A nanobody against a DUF3024 domain protein from Acidiferrobacter

A tryptophan on a beta strand is the most distinctive residue of this site on a DUF3024 domain-containing protein from Acidiferrobacter. Around it lie a second tryptophan, a proline-bearing loop and several charged side chains. Every structure and outcome described here is a model's prediction of the interface, and none is a laboratory measurement.

The target sequence is: MNDLVAPPIHPNDVDRRRILRLLKNRRRYRYVTPTVLPGPEGYIVRSPCCSRTVDSAGGVIDVAWLRFRSGHNVWHLYRRDHITDAWVIQSAQPSLAEAVAELNDDPARVYWA

The starting nanobody is: QVQLQESGGGLVQAGGSLRLSCAASERTFFISAMGWFRQAPGREREFLAQITLKTGSTYYAESVKDRTTISRDNAKNTVYLEMNNLNADDTGIYFCAAGLLGASSDAEDYFYWGQGTQVTVSS

Backbone model:
Amino acid sequence: MNDLVAPPIHPNDVDRRRILRLLKNRRRYRYVTPTVLPGPEGYIVRSPCCSRTVDSAGGVIDVAWLRFRSGHNVWHLYRRDHITDAWVIQSAQPSLAEAVAELNDDPARVYWA
Amino acid sequence: QVQLQESGGGLVQAGGSLRLSCAASERTFFISAMGWFRQAPGREREFLAQITLKTGSTYYAESVKDRTTISRDNAKNTVYLEMNNLNADDTGIYFCAAGLLGASSDAEDYFYWGQGTQVTVSS
Repeated sequence: MNDLVAPPIHPNDVDRRRILRLLKNRRRYRYVTPTVLPGPEGYIVRSPCCSRTVDSAGGVIDVAWLRFRSGHNVWHLYRRDHITDAWVIQSAQPSLAEAVAELNDDPARVYWA
Repeated sequence: QVQLQESGGGLVQAGGSLRLSCAASERTFFISAMGWFRQAPGREREFLAQITLKTGSTYYAESVKDRTTISRDNAKNTVYLEMNNLNADDTGIYFCAAGLLGASSDAEDYFYWGQGTQVTVSS
């Protein structure tokens, strides 16, 4: 066991694939296939639209931005405000697994719409 | 990743105008806003203008708002900066930048930057 290794730089392909695997545990919308793309200091999760209010044509929407804050070793989870098109911070989590767990549960119904 | 390319810099006479372009080289689906900054010799980087890509809302630095216009062409993934009545204090490197957050004049809120284009105002 060696926890003294510096945290990896984000984004990276290993953690991108880990997010994809973790997203299989989402509570809703399991019949669509989300994608995980590199983004600033982290990852952008996209999915076919799960709400006709957001995109009546059923296209692909931005669901979440997972951003690692290296100075504080925390993960910020953002939702996309589809009216303004701005990313809005929703929570801070101590680990990537916990951030993805909140995204999977979506208790406020703000990520997957 | 997202790459930004400025163009339109060069030598301009005092009292003249400039028009700069900034093209994004690939898909910008997660970018919310684009803006312009400049850095004069011996000075810190200065915010000039921002435009929100979806809504077209604009935000200008007070020091330049009366002679500056930012605009967009979303079909070309391009934003423009026009500035009139140039003087020697406008000499510097002009940078295009892109961000994900709402309106901001803080350079730390912009995550993608062009290489910059030199504008030199001659007297």

Residues are numbered sequentially along each chain, without an antibody numbering scheme. The tryptophan is the target's W87, which the binder approaches with F30 of CDR1 and L100 of CDR3, while K54 of CDR2 lies against the target's H82 and D85. Every swap is made in the binder, on the running best, which at first is the starting design.

The first variant, Y112L, replaces a CDR3 tyrosine that rests on the target's P40. Predicted affinity falls sharply, and the model finds no reliable placement for the binder. Aromatic rings stack well on proline, and a branched leucine probably cannot supply the same flat face.

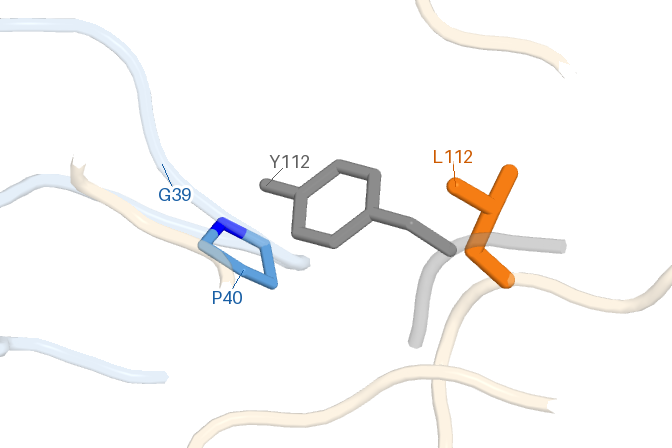
Y112L near the target's G39 and P40, with the old side chain gray, the new one orange and target residues blue. These views use one predicted model apiece and draw its polar contacts as dashes; the text goes by what most predictions agree on, which may be fewer bonds.

K54R changes the lysine that hydrogen bonds to the backbone of the target's H82 and lies against D85. Computed binding goes down. The arginine still touches D85 and bonds to it through its own backbone, but the link to H82 is gone. Keeping the charge is apparently not enough, perhaps because lysine's compact tip fits this loop better.

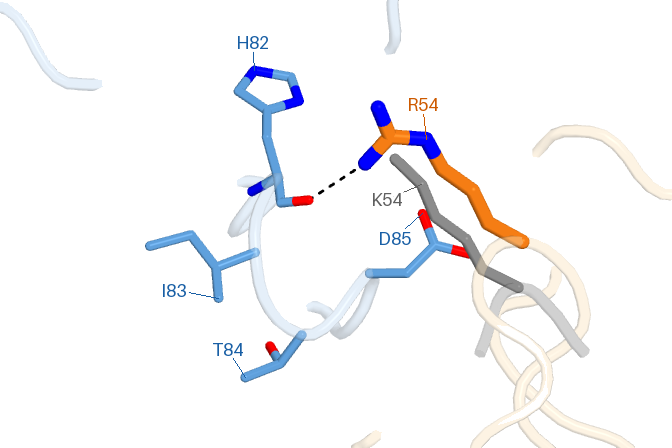
K54R beside the target's H82, I83, T84 and D85.

F29M/F111M exchanges two phenylalanines, the first lying on the target's L37, R46 and D62, the second on P40, W65 and R67. This variant is expected to be a much weaker binder, and its position on the target is uncertain. Flexible methionine may substitute poorly for a rigid ring, although either swap could be responsible.

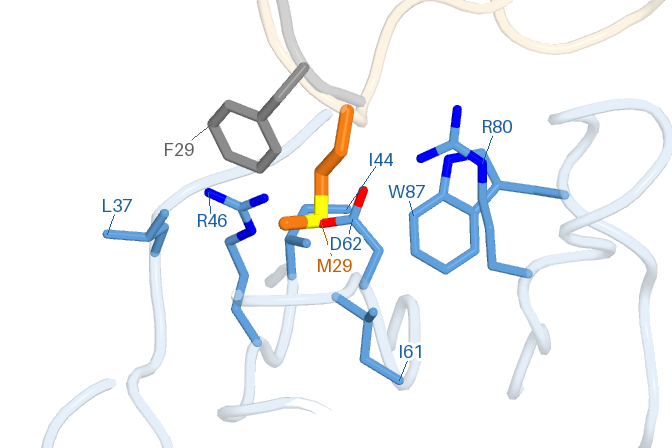
F29M laid onto the earlier design's pose, near the target's L37, R46, D62 and R80.

L100Y/L101M/Y112N alters three CDR3 residues. L100 sits among the target's P40, W65 and W87, with a backbone-to-backbone hydrogen bond to W87; L101 only grazes the two tryptophans and their neighbors; Y112 covers P40. Predicted affinity drops steeply, leaving no trustworthy complex. Losing the ring at 112 might suffice, given Y112L, but tyrosine may also crowd position 100.

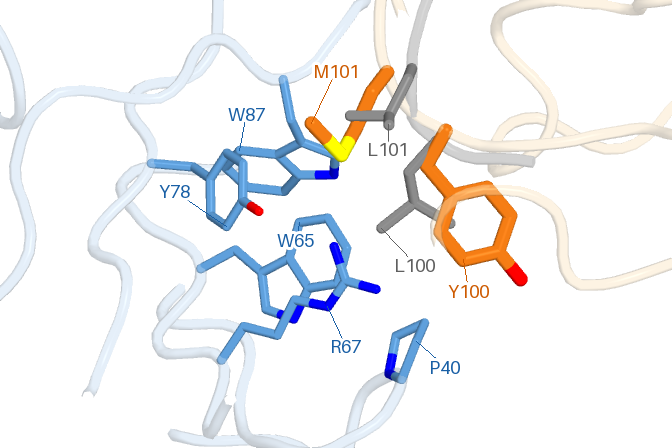
L100Y/L101M among the target's P40, W65, Y78 and W87.

K54Y returns to the lysine beside the target's H82 and D85. Computed binding goes far down, and the model cannot settle on an arrangement. A bulky neutral ring is plausibly a poor partner for a backbone carbonyl and an acidic side chain.

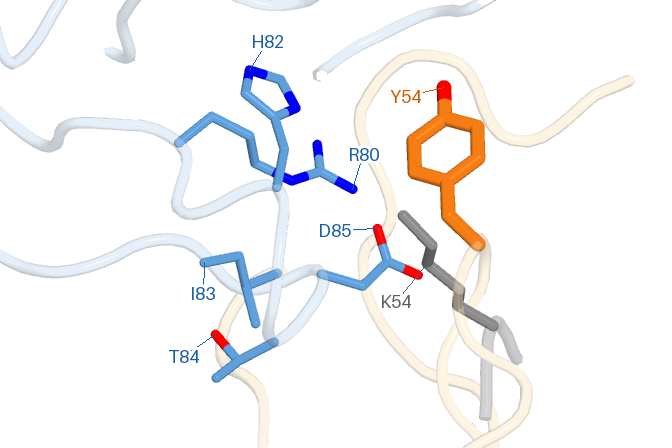
K54Y next to the target's H82, I83 and D85.

S32V/K54H/L100V touches all three CDRs, changing the serine bonded to the backbone of the target's D85, the same lysine, and the leucine against both tryptophans. A much weaker binder is expected, with no dependable structure. Valine has no hydroxyl to offer at 32 and less reach than leucine at 100, and histidine is shorter than lysine and mostly neutral, so there are three possible causes.

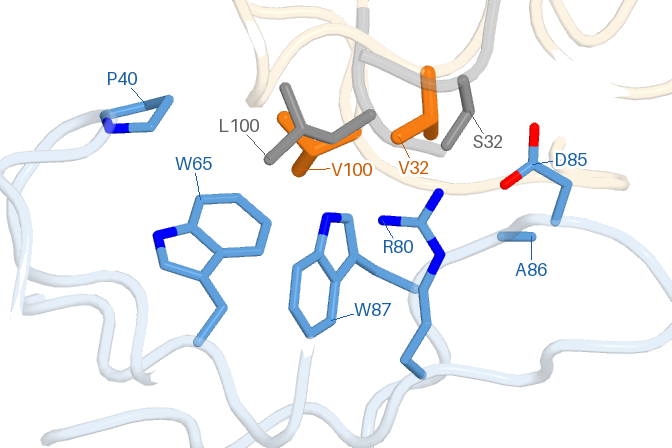
L100V and S32V with the target's P40, W65, D85 and W87.

In F29S/F30Y/S57L, the outgoing F29 covers the target's L37, R46 and D62, F30 lies on I44 and W87, and S57 has no lasting contact. Predicted affinity rises, and this variant becomes the running best. S29 hydrogen bonds to the target's D62, Y30 extends its packing to P40, and both keep their backbone bonds, to R80 and W87 respectively. L57 stays off the target. Elsewhere K54 gains a salt bridge with D85 and F111 reaches E41, while S32 and L100 lose their hydrogen bonds. A small hydroxyl may suit the charged patch around D62 better than a phenyl ring, but credit cannot be divided among the swaps.

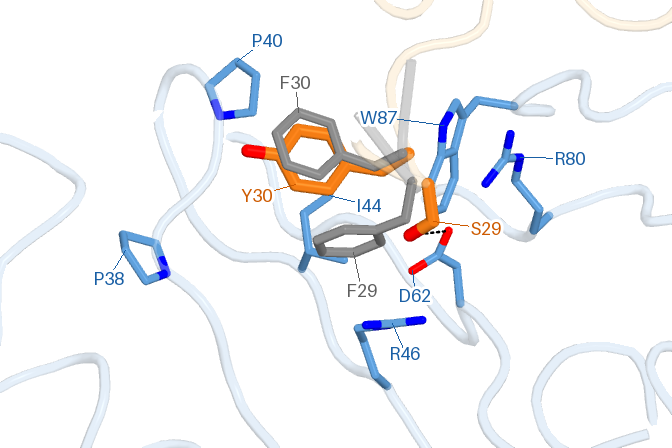
F30Y and F29S near the target's P40, I44, D62, R80 and W87.

Y30S removes the ring that now spans the target's P40, I44 and W87. Computed binding goes down. The serine makes no persistent contact, and although S32 and L100 recover their hydrogen bonds, S29 loses both of its own and K54 its salt bridge. The ring therefore seems both to cover a nonpolar patch and to hold its neighbors in position.

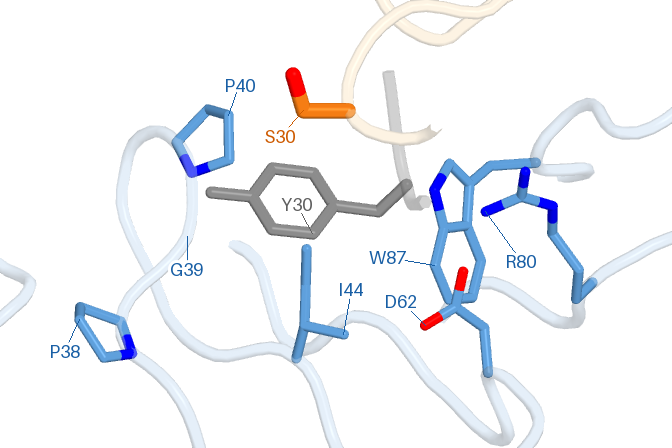
Y30S facing the target's P40, I44 and W87.

I31L/K54R/L100K changes an isoleucine that brushes the target's R80, the lysine now paired with D85, and the leucine among P40, W65 and W87. Predicted affinity falls a long way, and no convincing complex emerges. K54R was already unfavorable alone, and a charge in the nonpolar pocket at 100 probably adds to the cost.

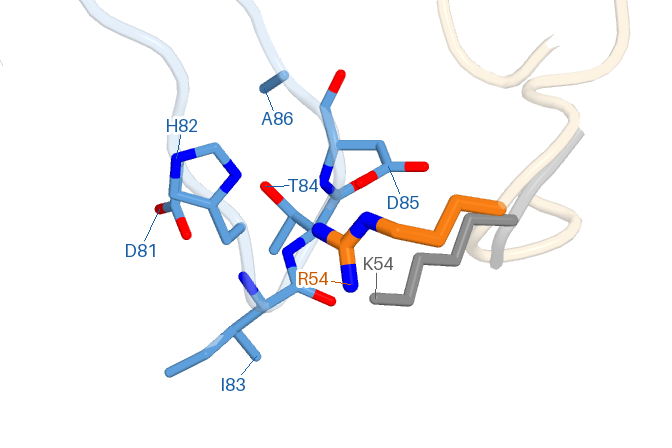
K54R laid onto the earlier design's pose, beside the target's H82, I83 and D85.

S29N/Y30L replaces the serine bonded to the target's D62 and R80 and the tyrosine on P40, I44 and W87. The variant is expected to be a weaker binder. N29 holds no stable contact, L30 merely skims P40 and I44, and K54 loses its salt bridge. In CDR3, L101 gains contact with the target's W87 and E108 with R67 and R69, but these apparently do not make up for the loosened CDR1.

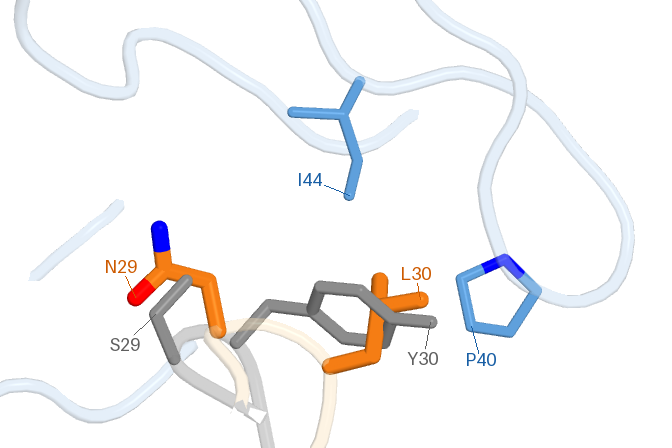
Y30L and S29N near the target's P40 and I44, with the old binder laid onto the new pose.

S32K/F111N alters a serine that lightly touches the target's R80, D85 and W87, and the phenylalanine lying on P40, E41 and W65. Computed binding goes down heavily, and the binder's placement is unresolved. Asparagine would leave much of that surface uncovered, and lysine may be too long for position 32, or be repelled by R80.

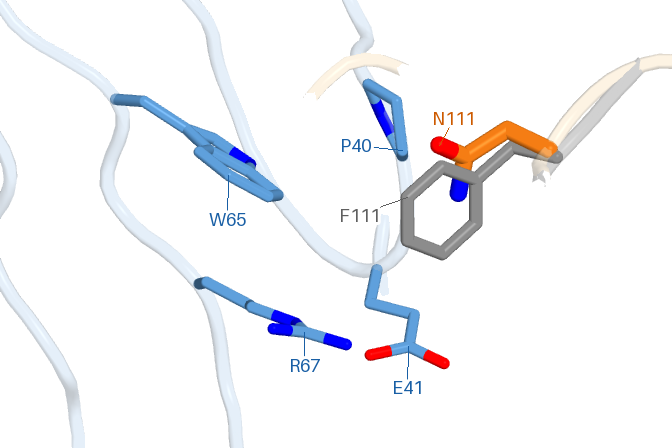
F111N laid onto the earlier design's pose, with the target's P40, E41, W65 and R67.

K54R/L100R/F111W changes the lysine paired with the target's D85 and the two CDR3 residues that share P40 and W65. The expectation is a far weaker binder, for which no credible structure is found. Burying arginine at 100 is a likely penalty on top of K54R, so little can be learned about tryptophan at 111.

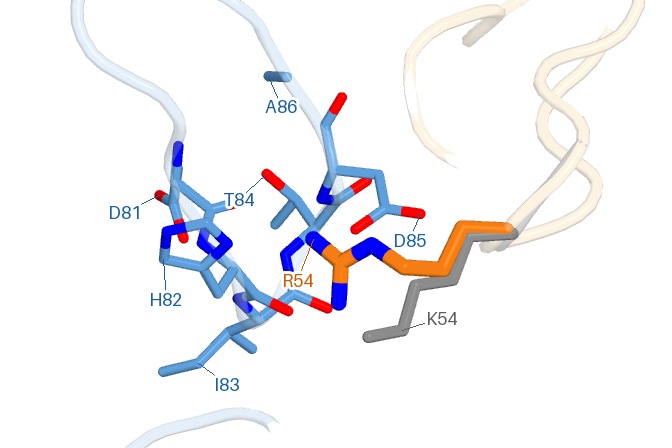
K54R laid onto the earlier design's pose, along the target's D81 to A86.

Y30V/K54T shortens the tyrosine against the target's W87 and the lysine that bonds to the backbone of H82 and I83 and pairs with D85. Predicted affinity plunges, and the model offers no firm arrangement. Both replacements are probably too short to reach the old partners, and threonine also lacks the charge.

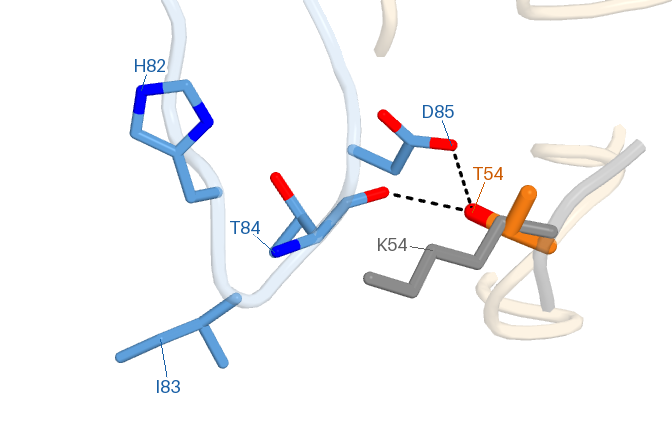
K54T beside the target's H82, I83, T84 and D85.

A107L enlarges a CDR3 residue that has no regular contact with the target. Computed binding goes up, and the swap joins the running best. The leucine does not engage the target either, but the adjacent E108 now forms a backbone hydrogen bond to the target's R67 and a salt bridge with R69. The effect looks indirect, perhaps a steadying of the loop that presents the glutamate to these arginines.

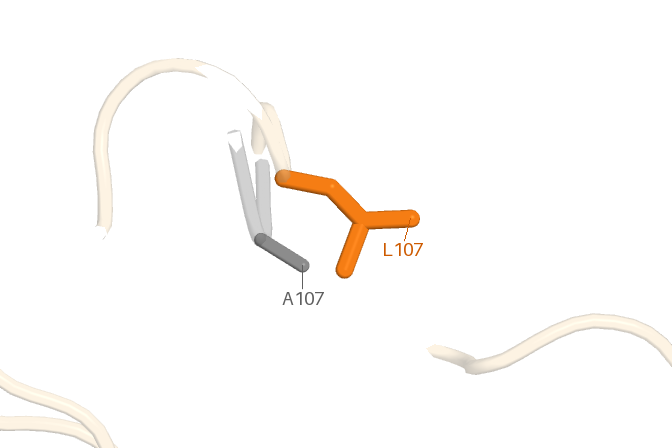
A107L, with no target residue close enough to be drawn.

Y30Q/L100M/D109Y replaces the tyrosine on the target's P40, I44 and W87, the leucine on P40, W65 and W87, and an aspartate that forms a salt bridge with R67. Predicted affinity falls greatly. Q30 keeps the backbone bond to W87 but packs only against I44, Y109 just brushes R67 and Y78, and L101 leaves W65. M100 preserves the leucine's contacts and adds a backbone bond to W87, so the lost ring and lost salt bridge are the likelier causes.

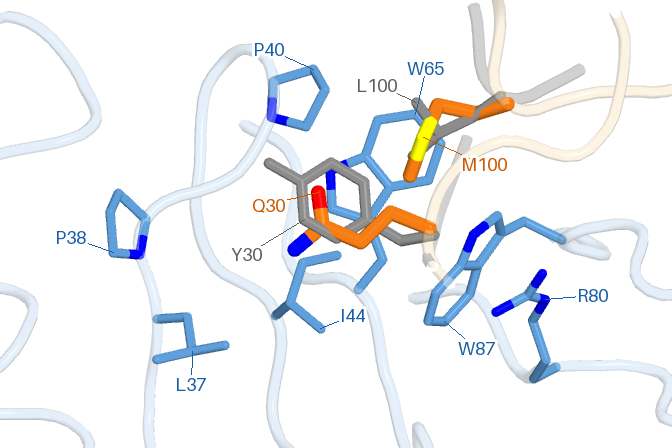
Y30Q and L100M among the target's P40, I44, W65 and W87.

T28P/G102M changes one residue in CDR1 and one in CDR3, neither in steady contact with the target. This variant is expected to be a stronger binder and becomes the running best. M102 lies against the target's D85 and A86, extending the interface beside W87. P28 still makes no contact, though it may stiffen CDR1, and either swap could account for the gain.

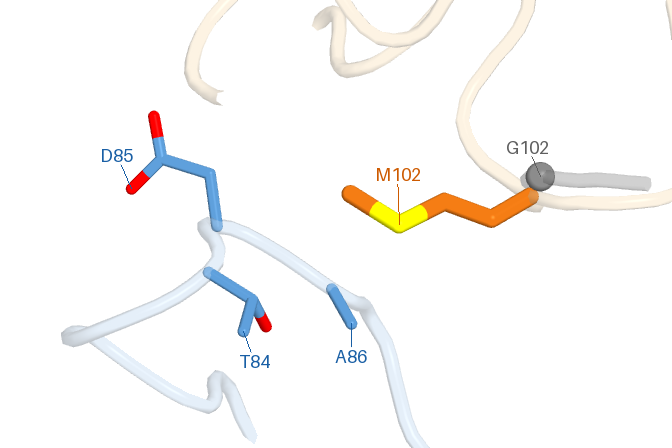
G102M near the target's T84, D85 and A86.

S29P replaces the serine whose side chain bonds to the target's D62 and whose backbone bonds to R80. Computed binding goes down. Proline keeps the R80 bond but has no donor for D62, and M102 slips off D85. This suggests that the hydroxyl is useful, although proline's constraint on the backbone may also matter.

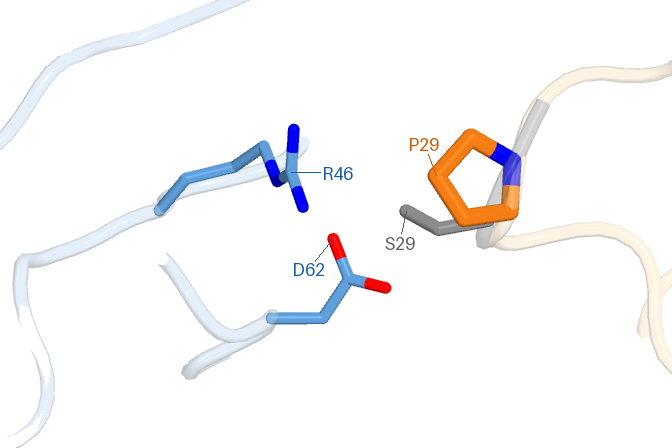
S29P beside the target's R46 and D62.

I31Y puts a ring in place of a CDR1 isoleucine that by now has no consistent target contact. Predicted affinity falls. The tyrosine only grazes the target's P40 and R80, and the contacts do not explain the loss.

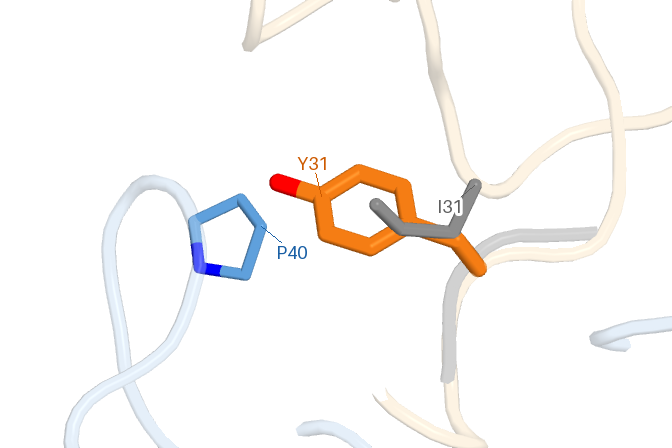
I31Y near the target's P40.

The best design overall carries T28P/F29S/F30Y/S57L/G102M/A107L. It is expected to be a much stronger binder than the starting nanobody, and its interface is modelled with confidence.

Its sequence is: QVQLQESGGGLVQAGGSLRLSCAASERPSYISAMGWFRQAPGREREFLAQITLKTGLTYYAESVKDRTTISRDNAKNTVYLEMNNLNADDTGIYFCAAGLLMASSDLEDYFYWGQGTQVTVSS

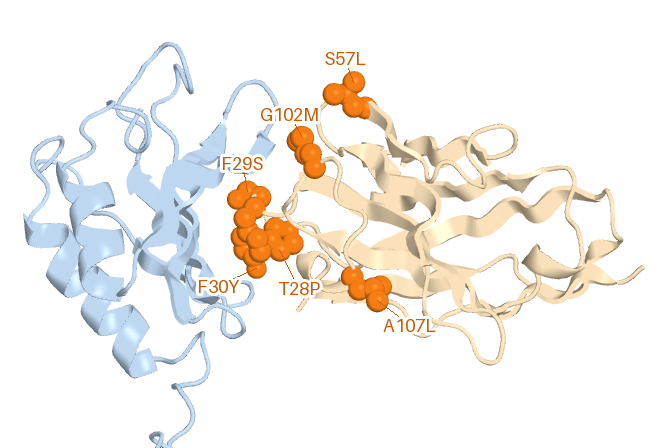
The final complex, with the target pale blue, the binder pale orange and side chains that differ from the start as orange spheres.

The predictions favor a binder that covers the target's P40, I44, W65 and W87 with nonpolar surface: an aromatic ring at binder position 30, a leucine-sized side chain at 100, and rings at 111 and 112. Single swaps support the rings at 30 and 112, whereas the evidence at 100 and 111 comes only from combinations. Around this core they favor serine at 29 for the target's D62, serine at 32 near R80 and D85, lysine at 54 for the H82 backbone and D85, and acidic residues at 108 and 109 for R69 and R67. Leucine at 107 appears to help indirectly, and methionine at 102 with proline at 28 is favored as a pair. The changes they disfavor are shrinking the core rings, replacing K54 even with arginine, and introducing proline at 29 or tyrosine at 31; charge at 100 is probably best avoided as well.